Q: What is the target, and where does the antibody sit?

A: It is an ABM domain-containing protein from Alphaproteobacteria. The site spans helices, a strand and neighboring loops. All structures and outcomes here are computed predictions, not laboratory measurements.

Q: The target is: MTLILAGTIRIAPERLADLRPHLRAQVENTRAEPGCLDYALTEDPLDPGLIRVYEHFESEAALEHHRATPHMAAWRAACAELGVHGRDLQSFDISAYRKI

The starting antibody Fv, numbered sequentially along each chain, is: VH: QVQLVQSGAELKKPGSSVKVSCKASGYVPSYMVINWVKQAPGQGLEWIGRIETAISSTHYNQDFKDKATLTVDKSTNTAYMELSSLRSEDTAVYYCAREIRQSLPDWGQGTLVTVSS VL: DIQMTQSPSTLSASVGDRVTITCKASENINHRLSWYQQKPGKAPKLLIYGASNLQTGVPSRFSGSGSGTDFTLTISSLQPDDFATYYCGQGSFNGITFGQGTKVEVK

Folding the sequences together gives this model.
């Protein structure tokens, strides 16, 4: 089974410009990980400061590896410094999917 | 765009070792996964293993775990593959390649290693 | 270990032909399949990733389809530059496996 993690995080809109380099670095580094099928951190076009999270990993082992990376540690530190809050994510176990 | 440049061709005797380098240049991300691939003359592609440059974590094809050793020098953005106890069947072109989304978009030019008996 | 089986091993074709190459995985790999082109003396070049996504700079006559265990690379109208060997490859957390290759040669 693969895993999708999806949901949102928030930042004060006035801090968003400071977050953007960290968004880019986290996405770039995570997409290179073995077992990462896709990864996105996207700004909501209608709600400044709302970041939509989409993560697709091939297994629990791949997700555990992701959580232990140096760029994940750097991401957590940046989130703490910039006041990222309101983390609201769900994990979905995916038995099958197809391209439409 | 990252560019991978490998060291030059090697001519080796049986029983010796060789160390092939793969230097990343241009845009170099802080985290890369470098894979090594063997292609013997007239043959297909065979995965040797991978190394994650930020943490030096390695995974090996079981067929190569006693043949190949993967290392990285973070200060020079250079990955290395050492092949030990060389035999004639180790004669091949060896590639390094960078992994993104479980595919290999960036390849080095290849390094011919010839083991002559 | 995940095994990848390509067919055919060799394919003779003319410029303008529609060419299809198939790749079968020994187990479900979802969409974790890539297609590579290799010319003699050159490194492989990524054409398709994630079964169906065209890599930047690759001509639109190349397309990929399939999921699970059965995958196809299609060249809609073969060009002189397309005579080469093609490999499928799967990528996973535990490693990478390639098909044995398909040589596309002049008829």
């Amino acid at each position: 089974m693969t895993l999708i993690l999806a949901g949102t995080i928030r930042i004060a809109p006035e801090r968003l410009a400071d977050l953007r380099p960290h968004l880019r670095a986290q996405v770039e580094n995570t997409r290179a990980e073995p077992g990462c099928l896709d990864y996105a951190l996207t700004e909501d076009p209608l709600d400044p400061g709302l970041i939509r999270v989409y993560e697709h990993f091939e297994s629990e082992a791949a997700l555990e590896h992701h959580r232990a990376t140096p760029h994940m540690a750097a991401w957590r530190a940046a989130c703490a410094e910039l006041g990222v809050h309101g983390r609201d994510l769900q994990s979905f176990d995916i038995s099958a999917y197809r391209k439409i | 765009q990252v560019q991978l440049v490998q060291s030059g061709a090697e001519l080796k005797k049986p029983g010796s070792s060789v160390k092939v380098s793969c230097k990343a240049s241009g845009y170099v991300p802080s985290y890369m996964v470098i894979n090594w691939v063997k292609q013997a003359p007239g043959q297909g592609l065979e995965w040797i293993g991978r190394i994650e440059t930020a943490i030096s974590s390695t995974h090996y094809n079981q067929d190569f775990k006693d043949k190949a050793t993967l290392t990285v020098d973070k200060s020079t953005n250079t990955a290395y593959m050492e092949l030990s106890s060389l035999r004639s069947e180790d004669t091949a072109v060896y590639y390094c390649a960078r992994e993104i989304r479980q595919s290999l978009p960036d390849w080095g030019q290849g390094t011919l290693v010839t083991v002559s008996s | 270990d995940i095994q990848m089986t390509q067919s055919p091993s060799t394919l003779s074709a003319s410029v303008g032909d529609r060419v299809t190459i198939t790749c079968k995985a020994s187990e479900n790999i979802n969409h974790r399949l890539s297609w590579y082109q290799q010319k003699p003396g050159k490194a492989p070049k990524l054409l398709i990733y994630g079964a169906s996504n065209l890599q930047t700079g690759v001509p639109s006559r190349f397309s990929g389809s399939g999921s699970g265990t059965d995958f196809t690379l299609t060249i809609s109208s073969l060009q002189p530059d397309d005579f080469a060997t093609y490999y499928c490859g799967q990528g996973s957390f535990n490693g990478i496996t390639f098909g044995q290759g398909t040589k596309v040669e002049v008829k």

What comes of heavy-chain V33L + light-chain N30A? The valine, in CDR-H1, rests on target P34, and the asparagine, in CDR-L1, on target Y97.

A: Predicted binding is about the same, so the baseline stays. Leucine reaches target A32 as well as P34, while alanine only grazes Y97. Gains and losses may cancel.

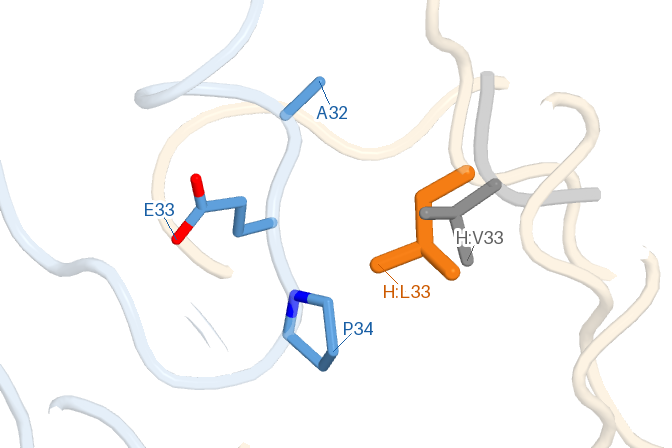
Heavy-chain V33L near target A32, E33 and P34, with the old side chain gray, the new one orange and target residues blue. Here and below, any dashes link polar atoms that lie close in one sampled model; some don't hold up in repeat predictions, and the text doesn't count them.

Q: And heavy-chain R50P in CDR-H2, where arginine lies against target P34?

A: It is expected to hurt badly. Proline makes no lasting target contact, and its rigid ring and missing backbone NH may also distort the loop's base.

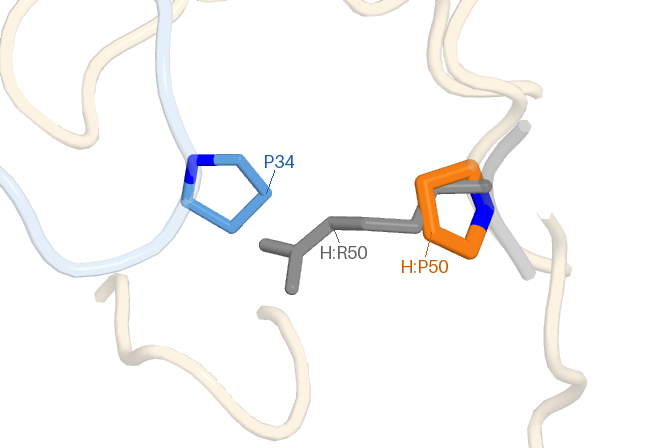
Heavy-chain R50P beside target P34.

Q: Light-chain R32, in CDR-L1, leans on target L37. What about R32L?

A: Predicted binding hardly moves. Leucine keeps that contact, which suggests it depends on hydrocarbon rather than charge.

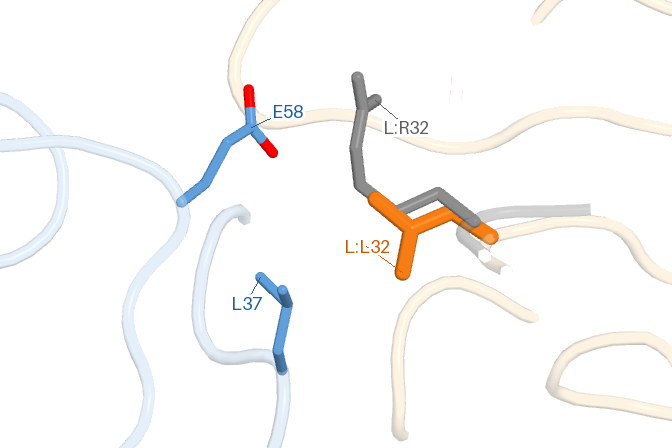
Light-chain R32L with target L37 and E58.

Q: How does heavy-chain A54V fare? This CDR-H2 alanine just brushes target P70.

A: No real difference is expected. Valine does settle against P70, but that nonpolar contact apparently adds little.

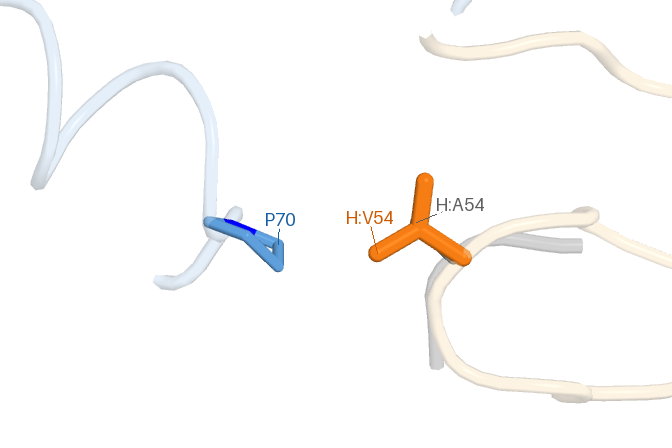
Heavy-chain A54V beside target P70.

Q: Consider heavy-chain S30Q+Y31T in CDR-H1. Serine hydrogen-bonds to target N29, and tyrosine covers target N29, A32, E33 and H71.

A: Predicted binding is much weaker. Glutamine loses the hydrogen bond. Threonine touches only N29 and H71, with a backbone bond to N29. Loosening both neighbors at once may be the trouble, but neither can be blamed alone.

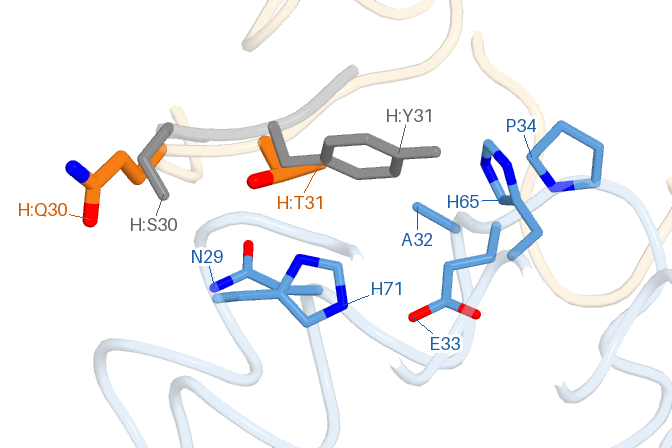
Heavy-chain S30Q+Y31T with target N29, A32, E33 and H71.

Q: What about heavy-chain V33D+R101K? Valine touches target P34. The CDR-H3 arginine forms a salt bridge with target D38 and lies along target R31, backbone bonded to backbone, despite their like charges.

A: The pair is expected to hurt greatly, and no reliable pose emerges to show new contacts. Aspartate may be costly to bury near proline, or lysine may poorly replace arginine's broad charged group.

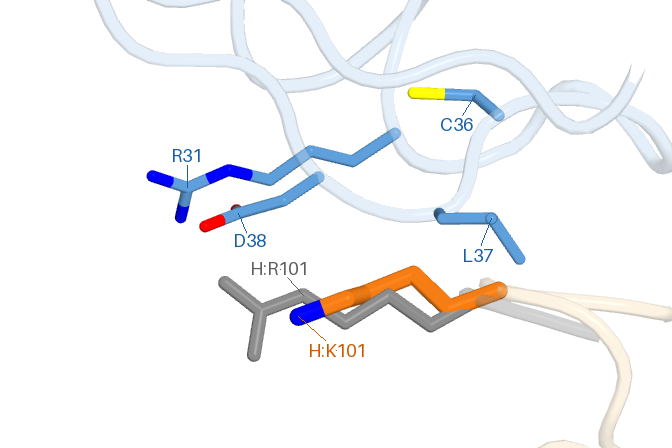
Heavy-chain R101K with target R31, L37 and D38.

Q: And heavy-chain V33Y + light-chain S92N? Valine sits on target P34, while the CDR-L3 serine skims target E58.

A: Predicted binding is far weaker, and the antibody's placement is uncertain. Tyrosine could be too bulky here, though the asparagine may share responsibility.

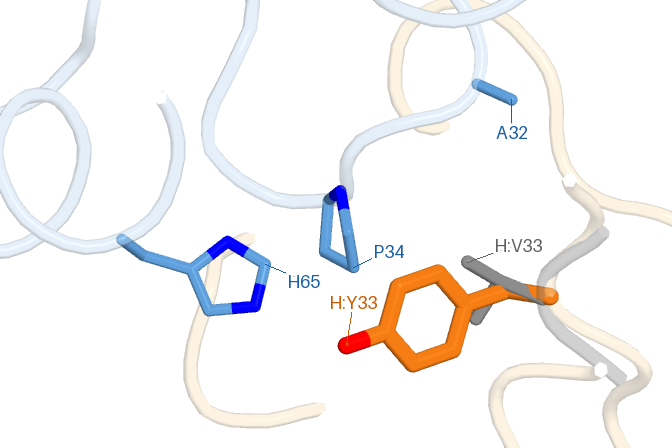
Heavy-chain V33Y with target A32, P34 and H65.

Q: What does heavy-chain V33T do at that same contact with target P34?

A: It is expected to help, and becomes the baseline. Threonine keeps the P34 contact and hydrogen-bonds to the backbone of target A32, which heavy-chain I100 now touches too. A hydroxyl on a valine-sized side chain probably satisfies the backbone without crowding.

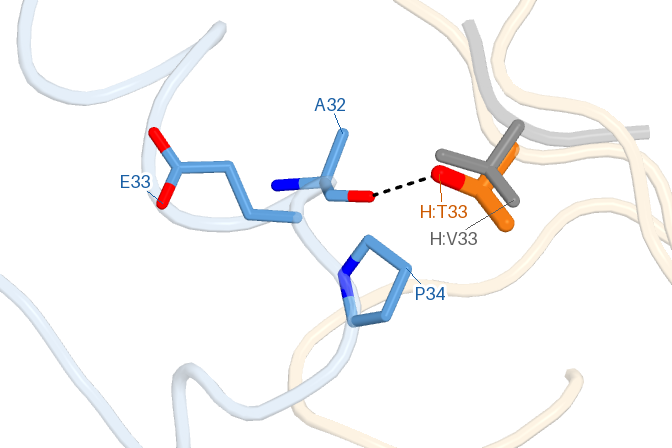
Heavy-chain V33T with target A32, E33 and P34.

Q: Heavy-chain S30 hydrogen-bonds to target N29. What about S30T?

A: Predicted binding holds steady. Threonine makes the same bond, so either small hydroxyl side chain seems to serve.

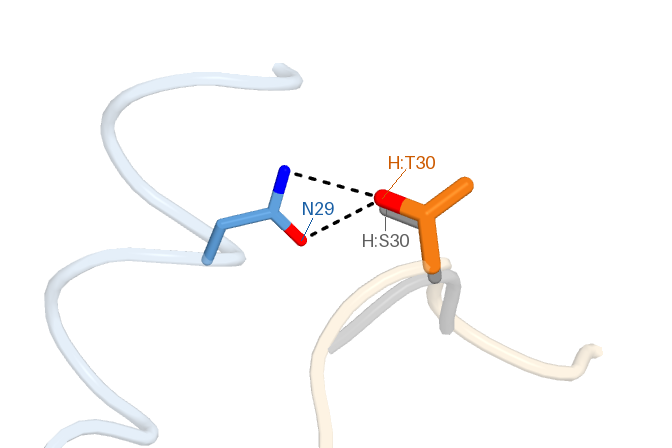
Heavy-chain S30T beside target N29.

Q: And light-chain S52E in CDR-L2? In the current baseline, serine scarcely reaches target K99.

A: It is expected neither to help nor to hurt. The new residue meets K99 and forms a backbone hydrogen bond, but no salt bridge appears, so its charge may go unused.

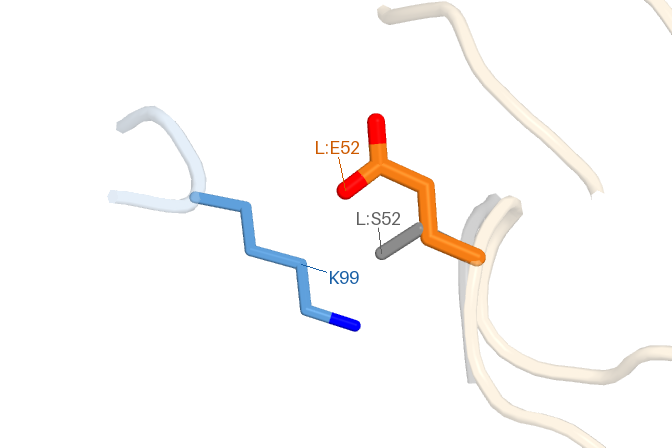
Light-chain S52E beside target K99.

Q: Light-chain H31, in CDR-L1, rests against target Y97. How does H31Y fare?

A: Predicted binding stays level. Tyrosine touches target Y97 and R98 and hydrogen-bonds to the backbone of Y97 and K99. The contacts don't explain why this brings no gain.

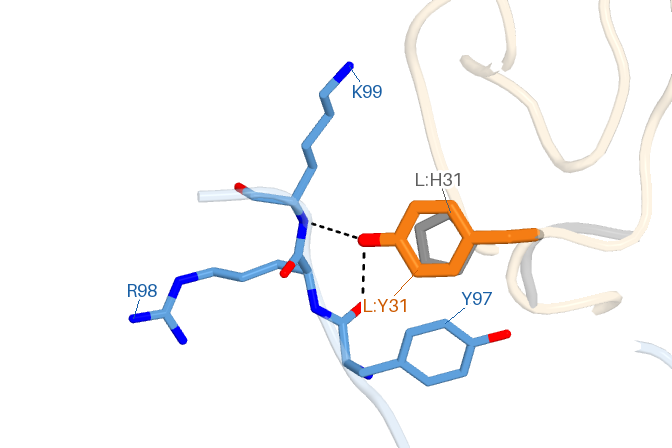
Light-chain H31Y with target Y97, R98 and K99.

Q: What about light-chain F93S in CDR-L3? Phenylalanine spreads over target P34, G35, A61, A62 and H65, and its backbone bonds to target E58.

A: Little difference is expected. Serine retains P34 and the backbone bond, and adds a side-chain hydrogen bond to E58, perhaps offsetting the lost ring.

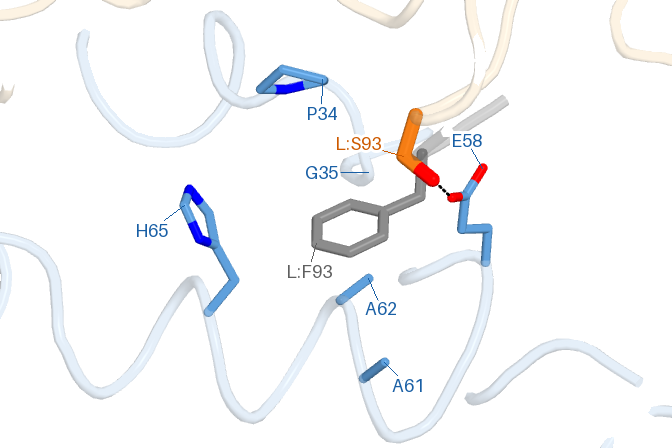
Light-chain F93S with target P34, E58, A61, A62 and H65.

Q: Take heavy-chain E99L + light-chain G50Y. The CDR-H3 glutamate grazes target R31, A32 and P34, and the CDR-L2 glycine has no consistent contact.

A: Predicted binding is stronger, and this variant becomes the baseline. Leucine packs against target P34, which heavy-chain T33 now leaves. Tyrosine lies on target L37 and hydrogen-bonds to its backbone. Both plausibly suit these nonpolar residues, but their contributions can't be separated.

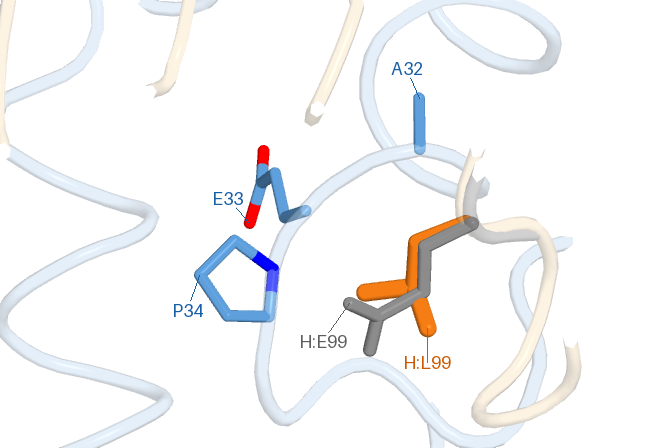
Heavy-chain E99L with target A32, E33 and P34.

Q: And heavy-chain Y31S + light-chain F93T? Tyrosine covers target N29, A32, E33 and H71, with a backbone bond to N29. Phenylalanine spans target P34, G35, A61, A62 and H65, with a backbone bond to E58.

A: Predicted binding is essentially unchanged. Serine keeps only N29. Threonine touches P34 and E58 and adds a hydrogen bond to E58. Both backbone bonds survive, so neither ring looks essential. The earlier loss with S30Q+Y31T may therefore reflect glutamine, threonine specifically, or their combination.

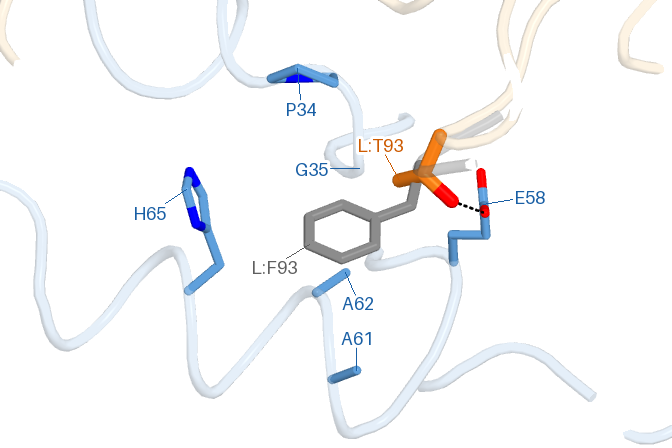
Light-chain F93T with target P34, E58, A61, A62 and H65.

Q: What about heavy-chain T33S + light-chain Y50R? Threonine hydrogen-bonds to the backbone of target A32, while tyrosine packs against target L37 and bonds to its backbone.

A: The pair is expected to hurt. Serine barely reaches A32, and arginine trades L37 for a salt bridge with target D38. That bridge apparently cannot repay the lost packing and backbone bonds, though either change could be responsible.

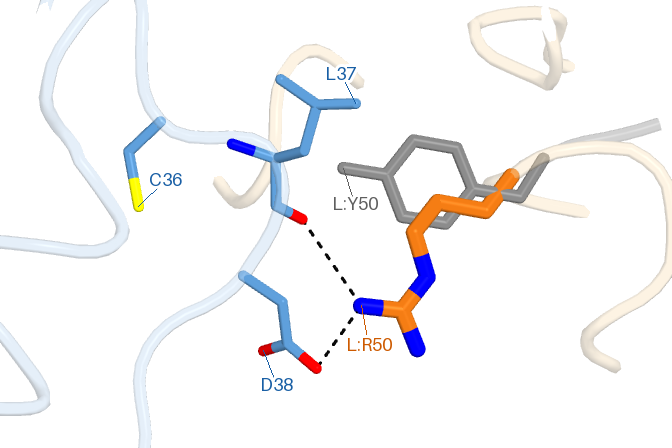
Light-chain Y50R with target C36, L37 and D38.

Q: Which design comes out best overall?

A: The one carrying heavy-chain V33T+E99L and light-chain G50Y. Its modelled interface is confident, and predicted binding is much stronger than at the start.

Its sequence is: VH: QVQLVQSGAELKKPGSSVKVSCKASGYVPSYMTINWVKQAPGQGLEWIGRIETAISSTHYNQDFKDKATLTVDKSTNTAYMELSSLRSEDTAVYYCARLIRQSLPDWGQGTLVTVSS VL: DIQMTQSPSTLSASVGDRVTITCKASENINHRLSWYQQKPGKAPKLLIYYASNLQTGVPSRFSGSGSGTDFTLTISSLQPDDFATYYCGQGSFNGITFGQGTKVEVK

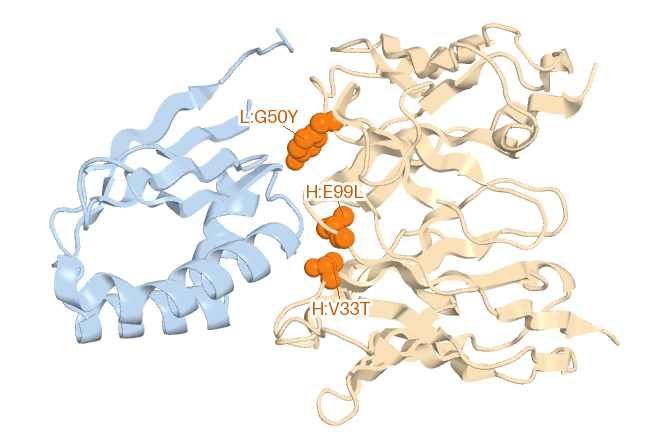
The final complex, with the target pale blue, the antibody pale orange and side chains that differ from the start as orange spheres.

Q: What does this target want from a binder?

A: The predictions favor nonpolar packing on target P34 and L37, with hydrogen bonds to the nearby backbone. That means heavy-chain T33 for target A32, and heavy-chain L99 together with light-chain Y50 for P34 and L37. They also support keeping heavy-chain R50 against P34 and, less certainly, heavy-chain R101 at target R31 and D38 and a small hydroxyl at heavy-chain 30 for target N29.

Light-chain 93 tolerates a ring or a small hydroxyl, with its backbone bond to target E58 intact. Extra contacts at target P70 or around Y97 to K99 bring no predicted gain.

Avoid proline at heavy-chain 50. Aspartate, tyrosine or serine at heavy-chain 33, lysine at heavy-chain 101, arginine at light-chain 50, asparagine at light-chain 92 and heavy-chain S30Q+Y31T are also suspect, although their predicted losses all come from paired changes.